A phenylalanine on a strand of the target, a DUF695 domain-containing protein from Cytophagales, sits amid arginines and acidic loops at the site considered here. All structures and outcomes below are unverified predictions, computed rather than measured.

Target sequence: MWIASKNGFISIVQHRDMPDQVLLRARVKKDLESLFPSEEIIATPEADYGFRVFVSKEKAVEIISKQVMDIDYPNFKNAIAKIPNQRDKLDAYHDIWGVMWNYAKNQ

Starting minibinder: GKKSGSSKLLKNVSVESAEVDPSGKYADVVFRYEEDGETKRIEAKVPNKDAKKLAVDDAKAVSNDPNSVLYQYGYAYIEAGAYKRLN

Folding the sequences together gives this model.
Amino acid sequence: MWIASKNGFISIVQHRDMPDQVLLRARVKKDLESLFPSEEIIATPEADYGFRVFVSKEKAVEIISKQVMDIDYPNFKNAIAKIPNQRDKLDAYHDIWGVMWNYAKNQ
Amino acid sequence: GKKSGSSKLLKNVSVESAEVDPSGKYADVVFRYEEDGETKRIEAKVPNKDAKKLAVDDAKAVSNDPNSVLYQYGYAYIEAGAYKRLN
């Protein structure tokens, strides 16, 4: 699962060996730091996702549910533009929007 | 039920060696582990502060605890594919 939020861009995958855990992966450390202030953030500098956190599915649900409850904006990109440490993603988020728009136009 | 890949739990995770690379920012860390009944070794570029942490906290240590820092670092580099396999 991919999540784009005011806190950053995250990839979530199943822990292969622990069925009650997920691995949250980010390309930049700041996208995990605010969500996981007490967790070990593991740097993997040569990987496509440079940062990882191990978290229980229960904890991940709590975090995601809080992010949903904290939605207070009618437009995501306008909200991101107001967050100094996230607004450097605006062009990337616009490109994602454009890719999905083109996908839908070609249906 | 059938165990789909259940014998693939990483076991006996350890740091075999850690050598500071020419950049001075990374160490070439060799992780040793067992998977599918085979001993496997990977070499990964690990930030020096993390490599020092692994070497100090786990000098000659072997972990089978998936929640330990040593195990999580080994798992993270294996999952990321950010390594060179040595065997």

The binder's second helix lies across target Leu23, Ile42 and Phe54. Each step changes binder residues in the working design, the best so far.

The first step makes Lys49→Gln, near the like-charged target Lys29, and Gln72→Ile, against target Phe54. One would expect this variant to bind far more weakly than the working design. It cannot be placed reliably on the target, so the cause is unclear.

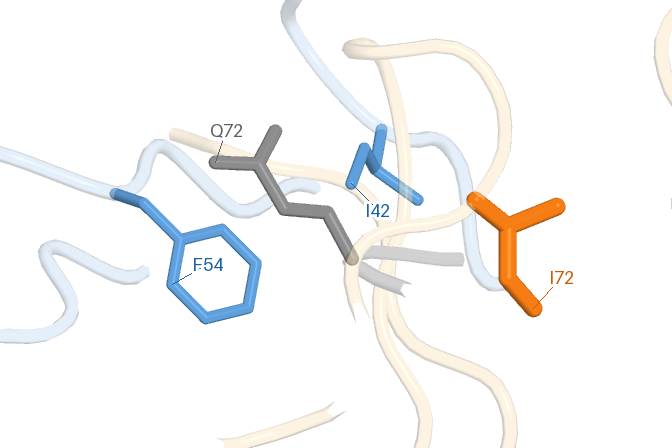
Gln72→Ile near target Ile42 and Phe54, with the old side chain gray, the new one orange and target residues blue. In every panel, a dashed line is a polar contact in that particular model; the description keeps to bonds found in a majority of the models.

Next come Pro47→Ala, Lys53→Arg and Ala76→Val, whose original residues meet target Pro45, Glu40 and Ile42, respectively. This form is predicted to perform far worse. No dependable complex emerges, although branched valine might crowd a spot that suits alanine.

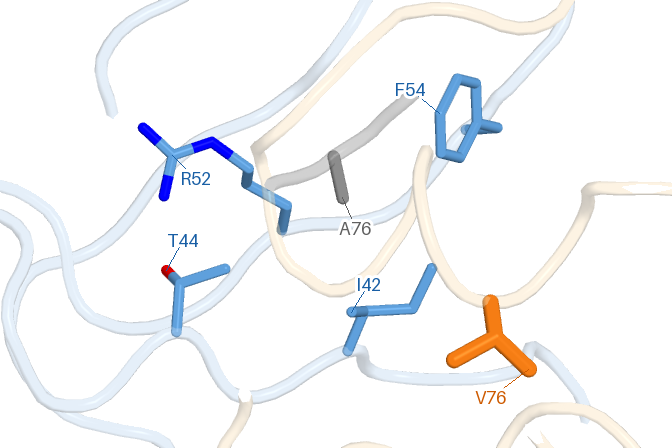
Ala76→Val among target Ile42, Thr44, Arg52 and Phe54.

Lys3→Ser, in a loop, and Asn48→Ala, in the first helix, replace residues with no lasting target contact. Predicted affinity rises, and both enter the working design. Neither new residue engages the target; alanine may stabilize the helix, but contacts do not explain the gain.

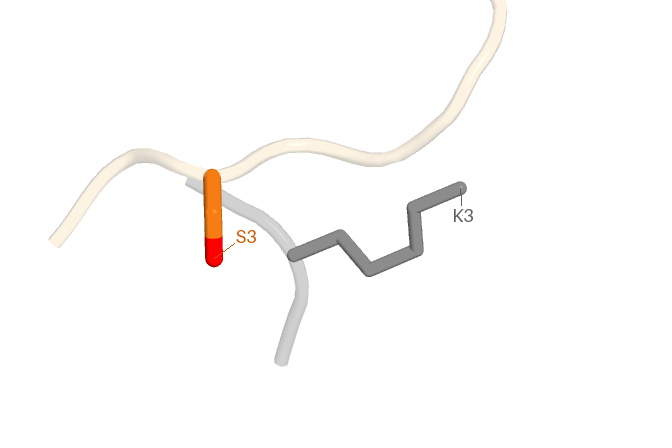
Lys3→Ser, with no target residue close enough to draw.

Ser14→Arg, in the first strand, and Asp58→Gly, in a loop, also alter positions without steady contacts. They make for a much worse binder in the model. The pose shifts, and bonds to target Arg16 and Glu40 disappear, suggesting an indirect effect through the binder's shape.

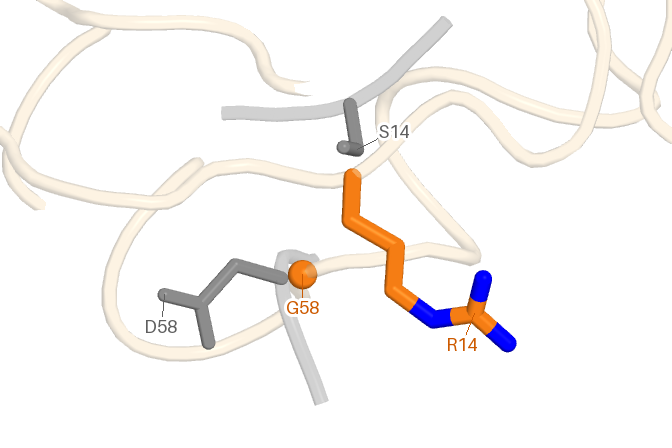
Ser14→Arg and Asp58→Gly, with no target residue within drawing range.

Lys2→Met changes a noncontacting loop residue, and Leu10→Ala one whose backbone hydrogen-bonds to target Asp17. According to the prediction, the binder becomes far worse at holding the target. Ala10 only grazes Asp17, and contacts with target Gln21 and Pro45 lapse. A larger side chain may help position this loop.

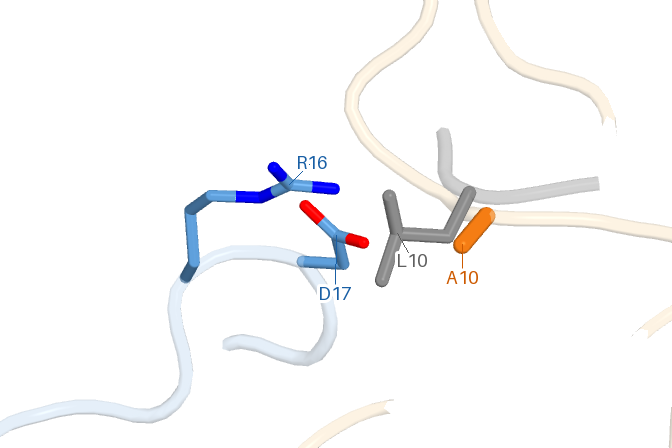
Leu10→Ala beside target Arg16 and Asp17.

Leu9→Lys acts beside target Asp17, while Glu79→Asp shortens a residue that touches target Leu23 and forms salt bridges with Arg25 and Arg52. The pair likely ties on binding and is not kept. Lys9 still meets Asp17, and Asp79 pairs with target Arg16 instead, perhaps compensating for its lost partners.

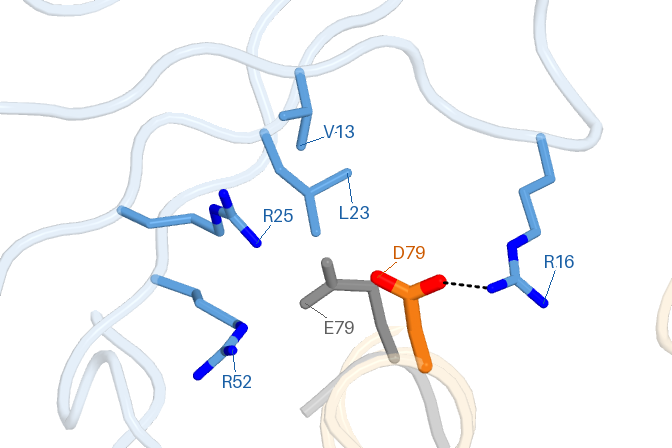
Glu79→Asp among target Arg16, Leu23, Arg25 and Arg52.

Asn64→Ser, in a loop, joins Val69→Ile and Gly74→Leu, in the second helix; none of the originals steadily touches the target. One would expect tighter binding, and all three are carried forward. Ile69 reaches target Glu40, though binder Ala82 leaves target Glu46 and Ala47. The added contact may help, as may replacing a flexible helical glycine.

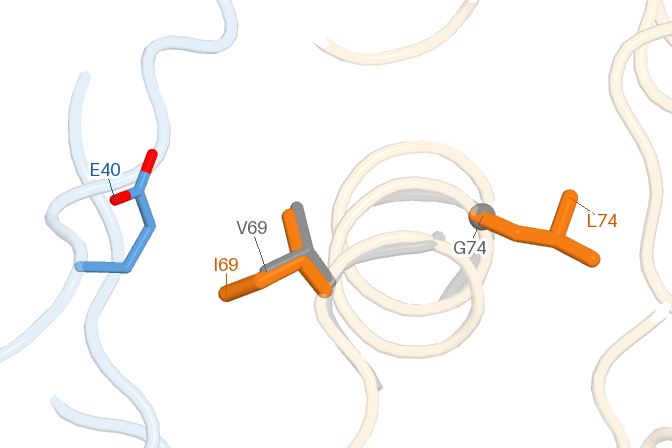
Val69→Ile and Gly74→Leu with target Glu40.

Val30→Ile and Val62→Thr, both without target contacts, accompany Tyr77→Lys. The tyrosine rests against target Thr44 and hydrogen-bonds to the backbone of Ala43. This form performs worse in the model. Lys77 keeps both contacts and pairs with target Glu46, but binder Lys45 loses that partner, so the new salt bridge may merely replace an old one.

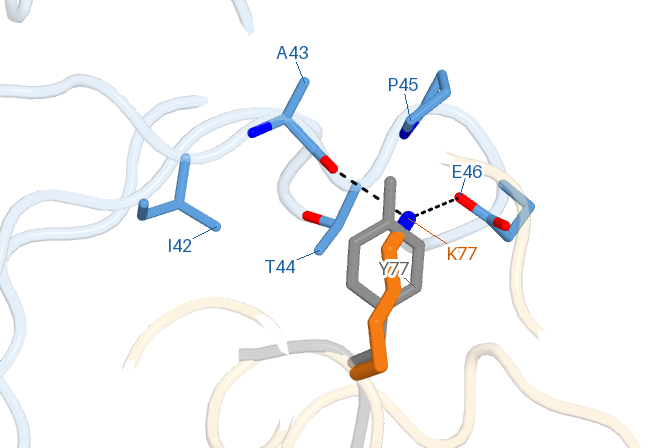
Tyr77→Lys beside target Ala43, Thr44 and Glu46.

Glu35→Ile replaces a salt-bridge partner of target Arg16, Tyr75→Trp enlarges a ring touching target His15, Arg16 and Phe54, and Tyr77→Glu alters the contact with target Ala43 and Thr44. Computed affinity falls sharply. The model finds no trustworthy arrangement; lost charge pairing, extra bulk and an acid near the acidic target loop are all possible causes.

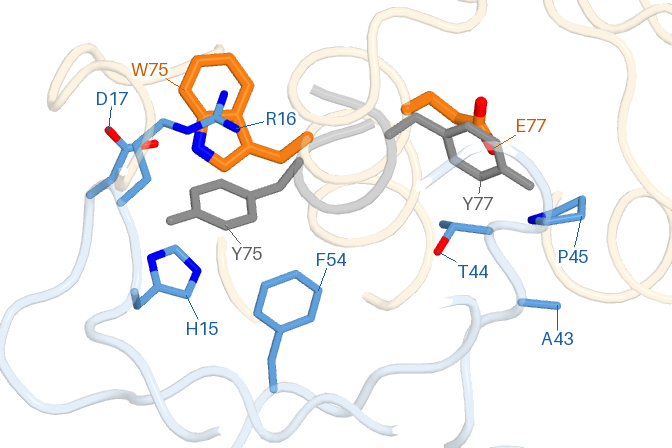
Tyr75→Trp and Tyr77→Glu with target His15, Arg16, Ala43, Thr44 and Phe54.

Lys53→His, Gln72→Phe and Glu79→Trp change the residues facing target Glu40, Phe54 and the Arg25–Arg52 pair, respectively. They make for a far worse predicted binder. Phe72 keeps Phe54 and Trp79 spreads over target Val13 through Arg16, Leu23 and Phe54, but His53 disengages. Broader contact apparently cannot replace the lost salt bridges.

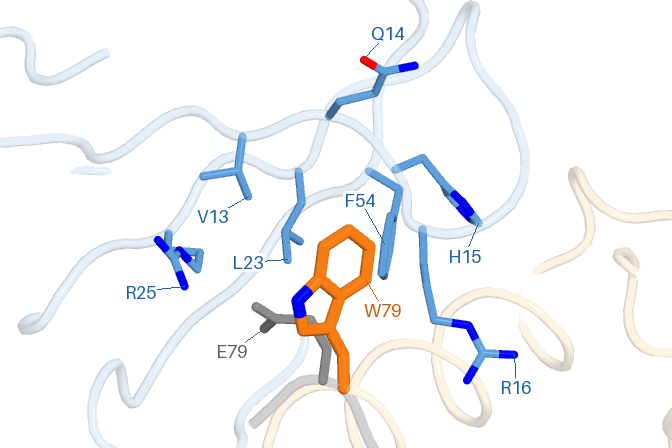
Glu79→Trp among target Val13, His15, Arg16, Leu23, Arg25 and Phe54.

Val15→Ala and Lys52→Glu, at noncontacting positions, come with Tyr73→Arg. This tyrosine lies against target Glu40 and Ile42 and hydrogen-bonds to the former. The prediction has the binder holding the target far less well. Arg73 retains both neighbors and forms a salt bridge with Glu40, while binder Ile69 loses that residue. The ring may fit better, though the accompanying changes could be responsible.

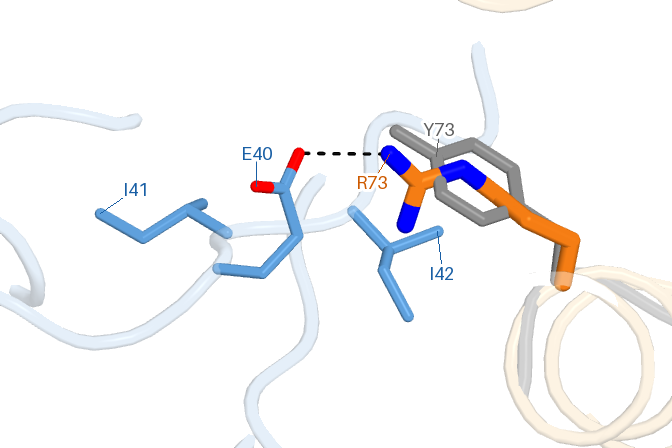
Tyr73→Arg beside target Glu40 and Ile42.

Lys2→Glu alters a free loop residue, Leu10→Tyr one that brushes target Arg16 and Asp17, and Pro47→Val one resting on target Pro45. The variant likely ties on binding, leaving the working design unchanged. Tyr10 hydrogen-bonds to Arg16, while Val47 only skims target Ala43 and Pro45, so gain and loss may cancel.

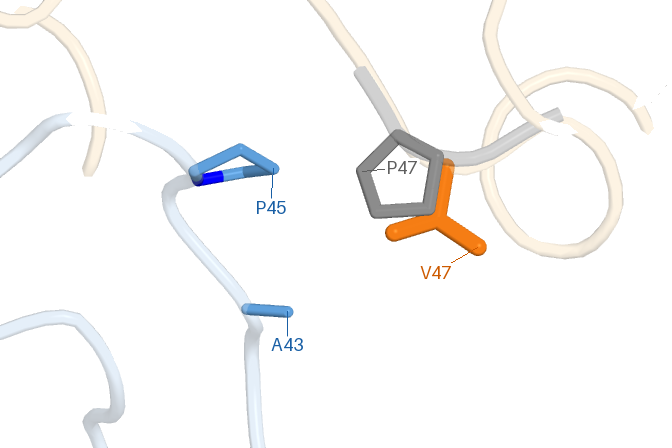
Pro47→Val near target Ala43 and Pro45.

Glu35→Asp shortens the partner of target Arg16, and Tyr77→Lys returns to the position beside target Ala43 and Thr44. One would expect much weaker binding. Asp35 seems too short to reach Arg16. Lys77 again pairs with target Glu46 as binder Lys45 loses contact there, consistent with competition between the lysines.

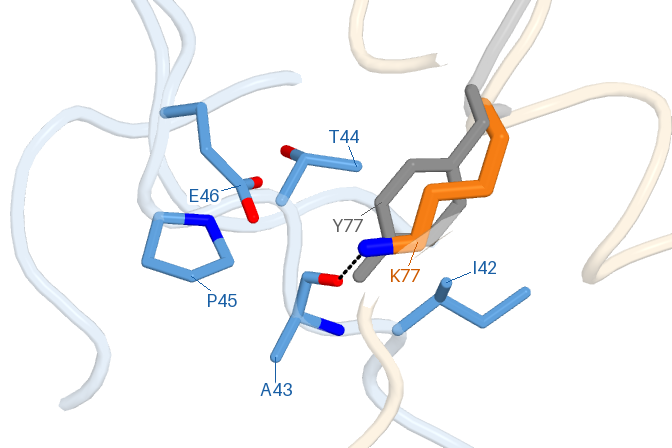
Tyr77→Lys with target Ala43, Thr44, Pro45 and Glu46.

Leu9→Pro and Tyr71→His replace two residues that meet target Asp17, the tyrosine through a hydrogen bond. This form is predicted to perform better and becomes the working design. Pro9 makes only glancing contact and His71 none that lasts, but binder Tyr75 trades its bond to target Arg16 for one to Asp17, and binder Ala76 gains target Arg52. The helix may sit more favorably.

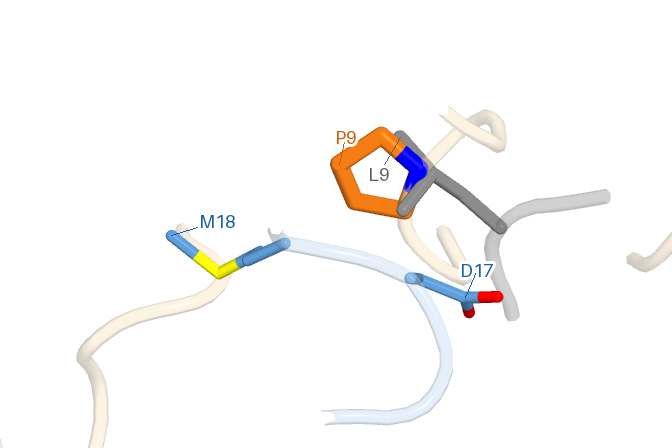
Leu9→Pro near target Asp17 and Met18.

Leu10→Met acts beside target Arg16, Tyr73→Phe removes the hydroxyl bonded to target Glu40, and Ala76→Pro alters a residue nestled among target Ile42, Arg52 and Phe54. Modelled affinity drops steeply. The binder's placement becomes uncertain, plausibly because proline disrupts the main contact helix, although the missing hydroxyl may also matter.

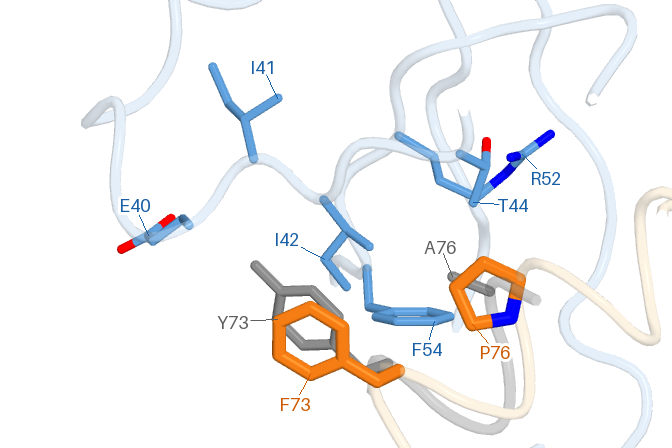
Ala76→Pro and Tyr73→Phe with target Glu40, Ile42, Arg52 and Phe54.

Ser7→Asn changes a residue grazing target Asp17, and Lys53→Tyr one salt-bridged to target Glu40. Together they make for a worse binder in the model. Asn7 remains peripheral, Tyr53 finds no steady partner, and binder Lys45 loses its salt bridge to target Glu46. Weaker charge pairing is a likely explanation.

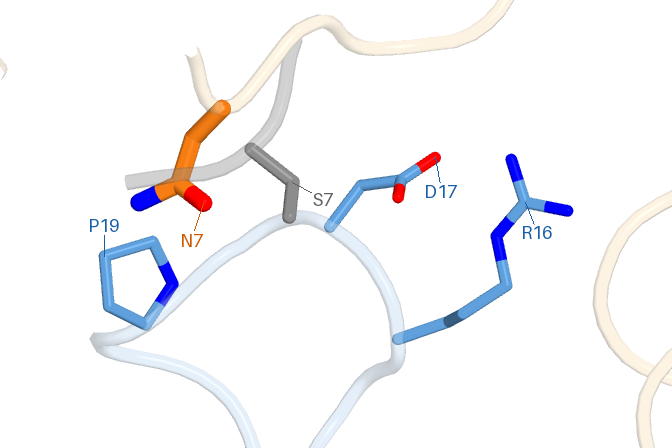
Ser7→Asn near target Arg16, Asp17 and Pro19.

Tyr77→Ser and Ala80→Ile replace two residues lying against target Thr44. According to the prediction, the binder holds the target far more poorly. Ile80 extends to target Ala47 and Arg52, but Ser77 loses contact, including the hydrogen bond to target Ala43. Serine is probably too short, and isoleucine may displace the neighboring contacts.

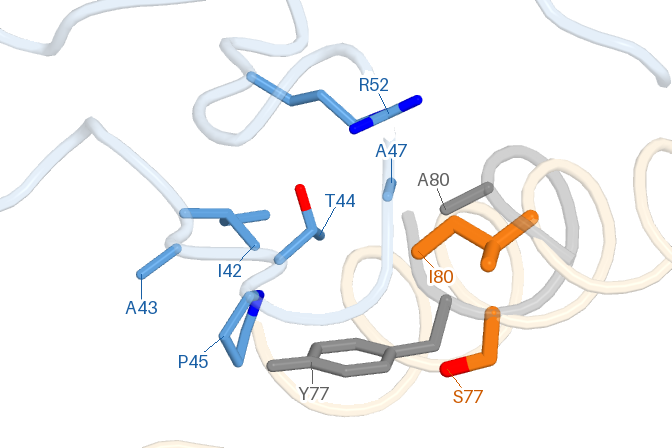
Ala80→Ile and Tyr77→Ser with target Ala43, Thr44, Ala47 and Arg52.

Lys45→Arg modifies the salt-bridge partner of target Glu46, and Ala76→Leu the residue amid target Ile42, Arg52 and Phe54. The pair likely loses on binding by a wide margin. Arg45 keeps its bridge and Leu76 adds target Leu23, yet bonds to target Glu40 and Gln21 break. Leucine may wedge the surfaces apart, consistent with the valine and proline variants.

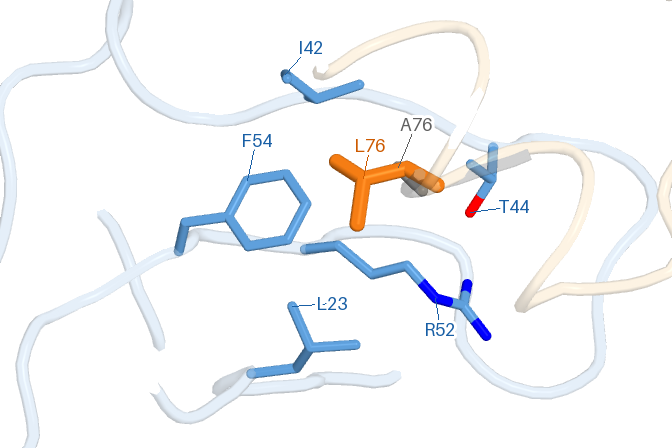
Ala76→Leu among target Leu23, Ile42, Arg52 and Phe54.

The best design overall carries Lys3→Ser, Leu9→Pro, Asn48→Ala, Asn64→Ser, Val69→Ile, Tyr71→His and Gly74→Leu. It is predicted to bind far better than the starting design, with a confidently modelled interface.

Final sequence: GKSSGSSKPLKNVSVESAEVDPSGKYADVVFRYEEDGETKRIEAKVPAKDAKKLAVDDAKAVSSDPNSILHQYLYAYIEAGAYKRLN

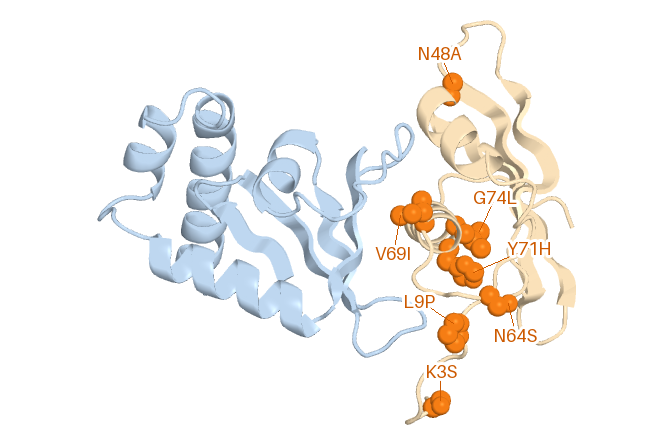
The final complex, with the target pale blue, the binder pale orange and side chains that differ from the start as orange spheres.

Because changes always come in groups, individual preferences remain inferences. The predictions favor an intact helix with a small alanine at binder position 76, facing target Ile42, Arg52 and Phe54, and with Gln72 and Ala80 nearby. They favor tyrosines at 73, 75 and 77, which combine surface contact with hydrogen bonds to target Glu40, Asp17 and the Ala43 backbone. Around this core, they favor complementary charges: binder Glu35 for target Arg16, Lys45 for Glu46, Lys53 for Glu40, and an acid at 79 for the nearby arginines. They disfavor bulk or proline at 76, a shortened acid at 35, and losing the tyrosine at 77 or the lysine at 53. The modelled gains come from peripheral or previously noncontacting positions, with these central residues left in place.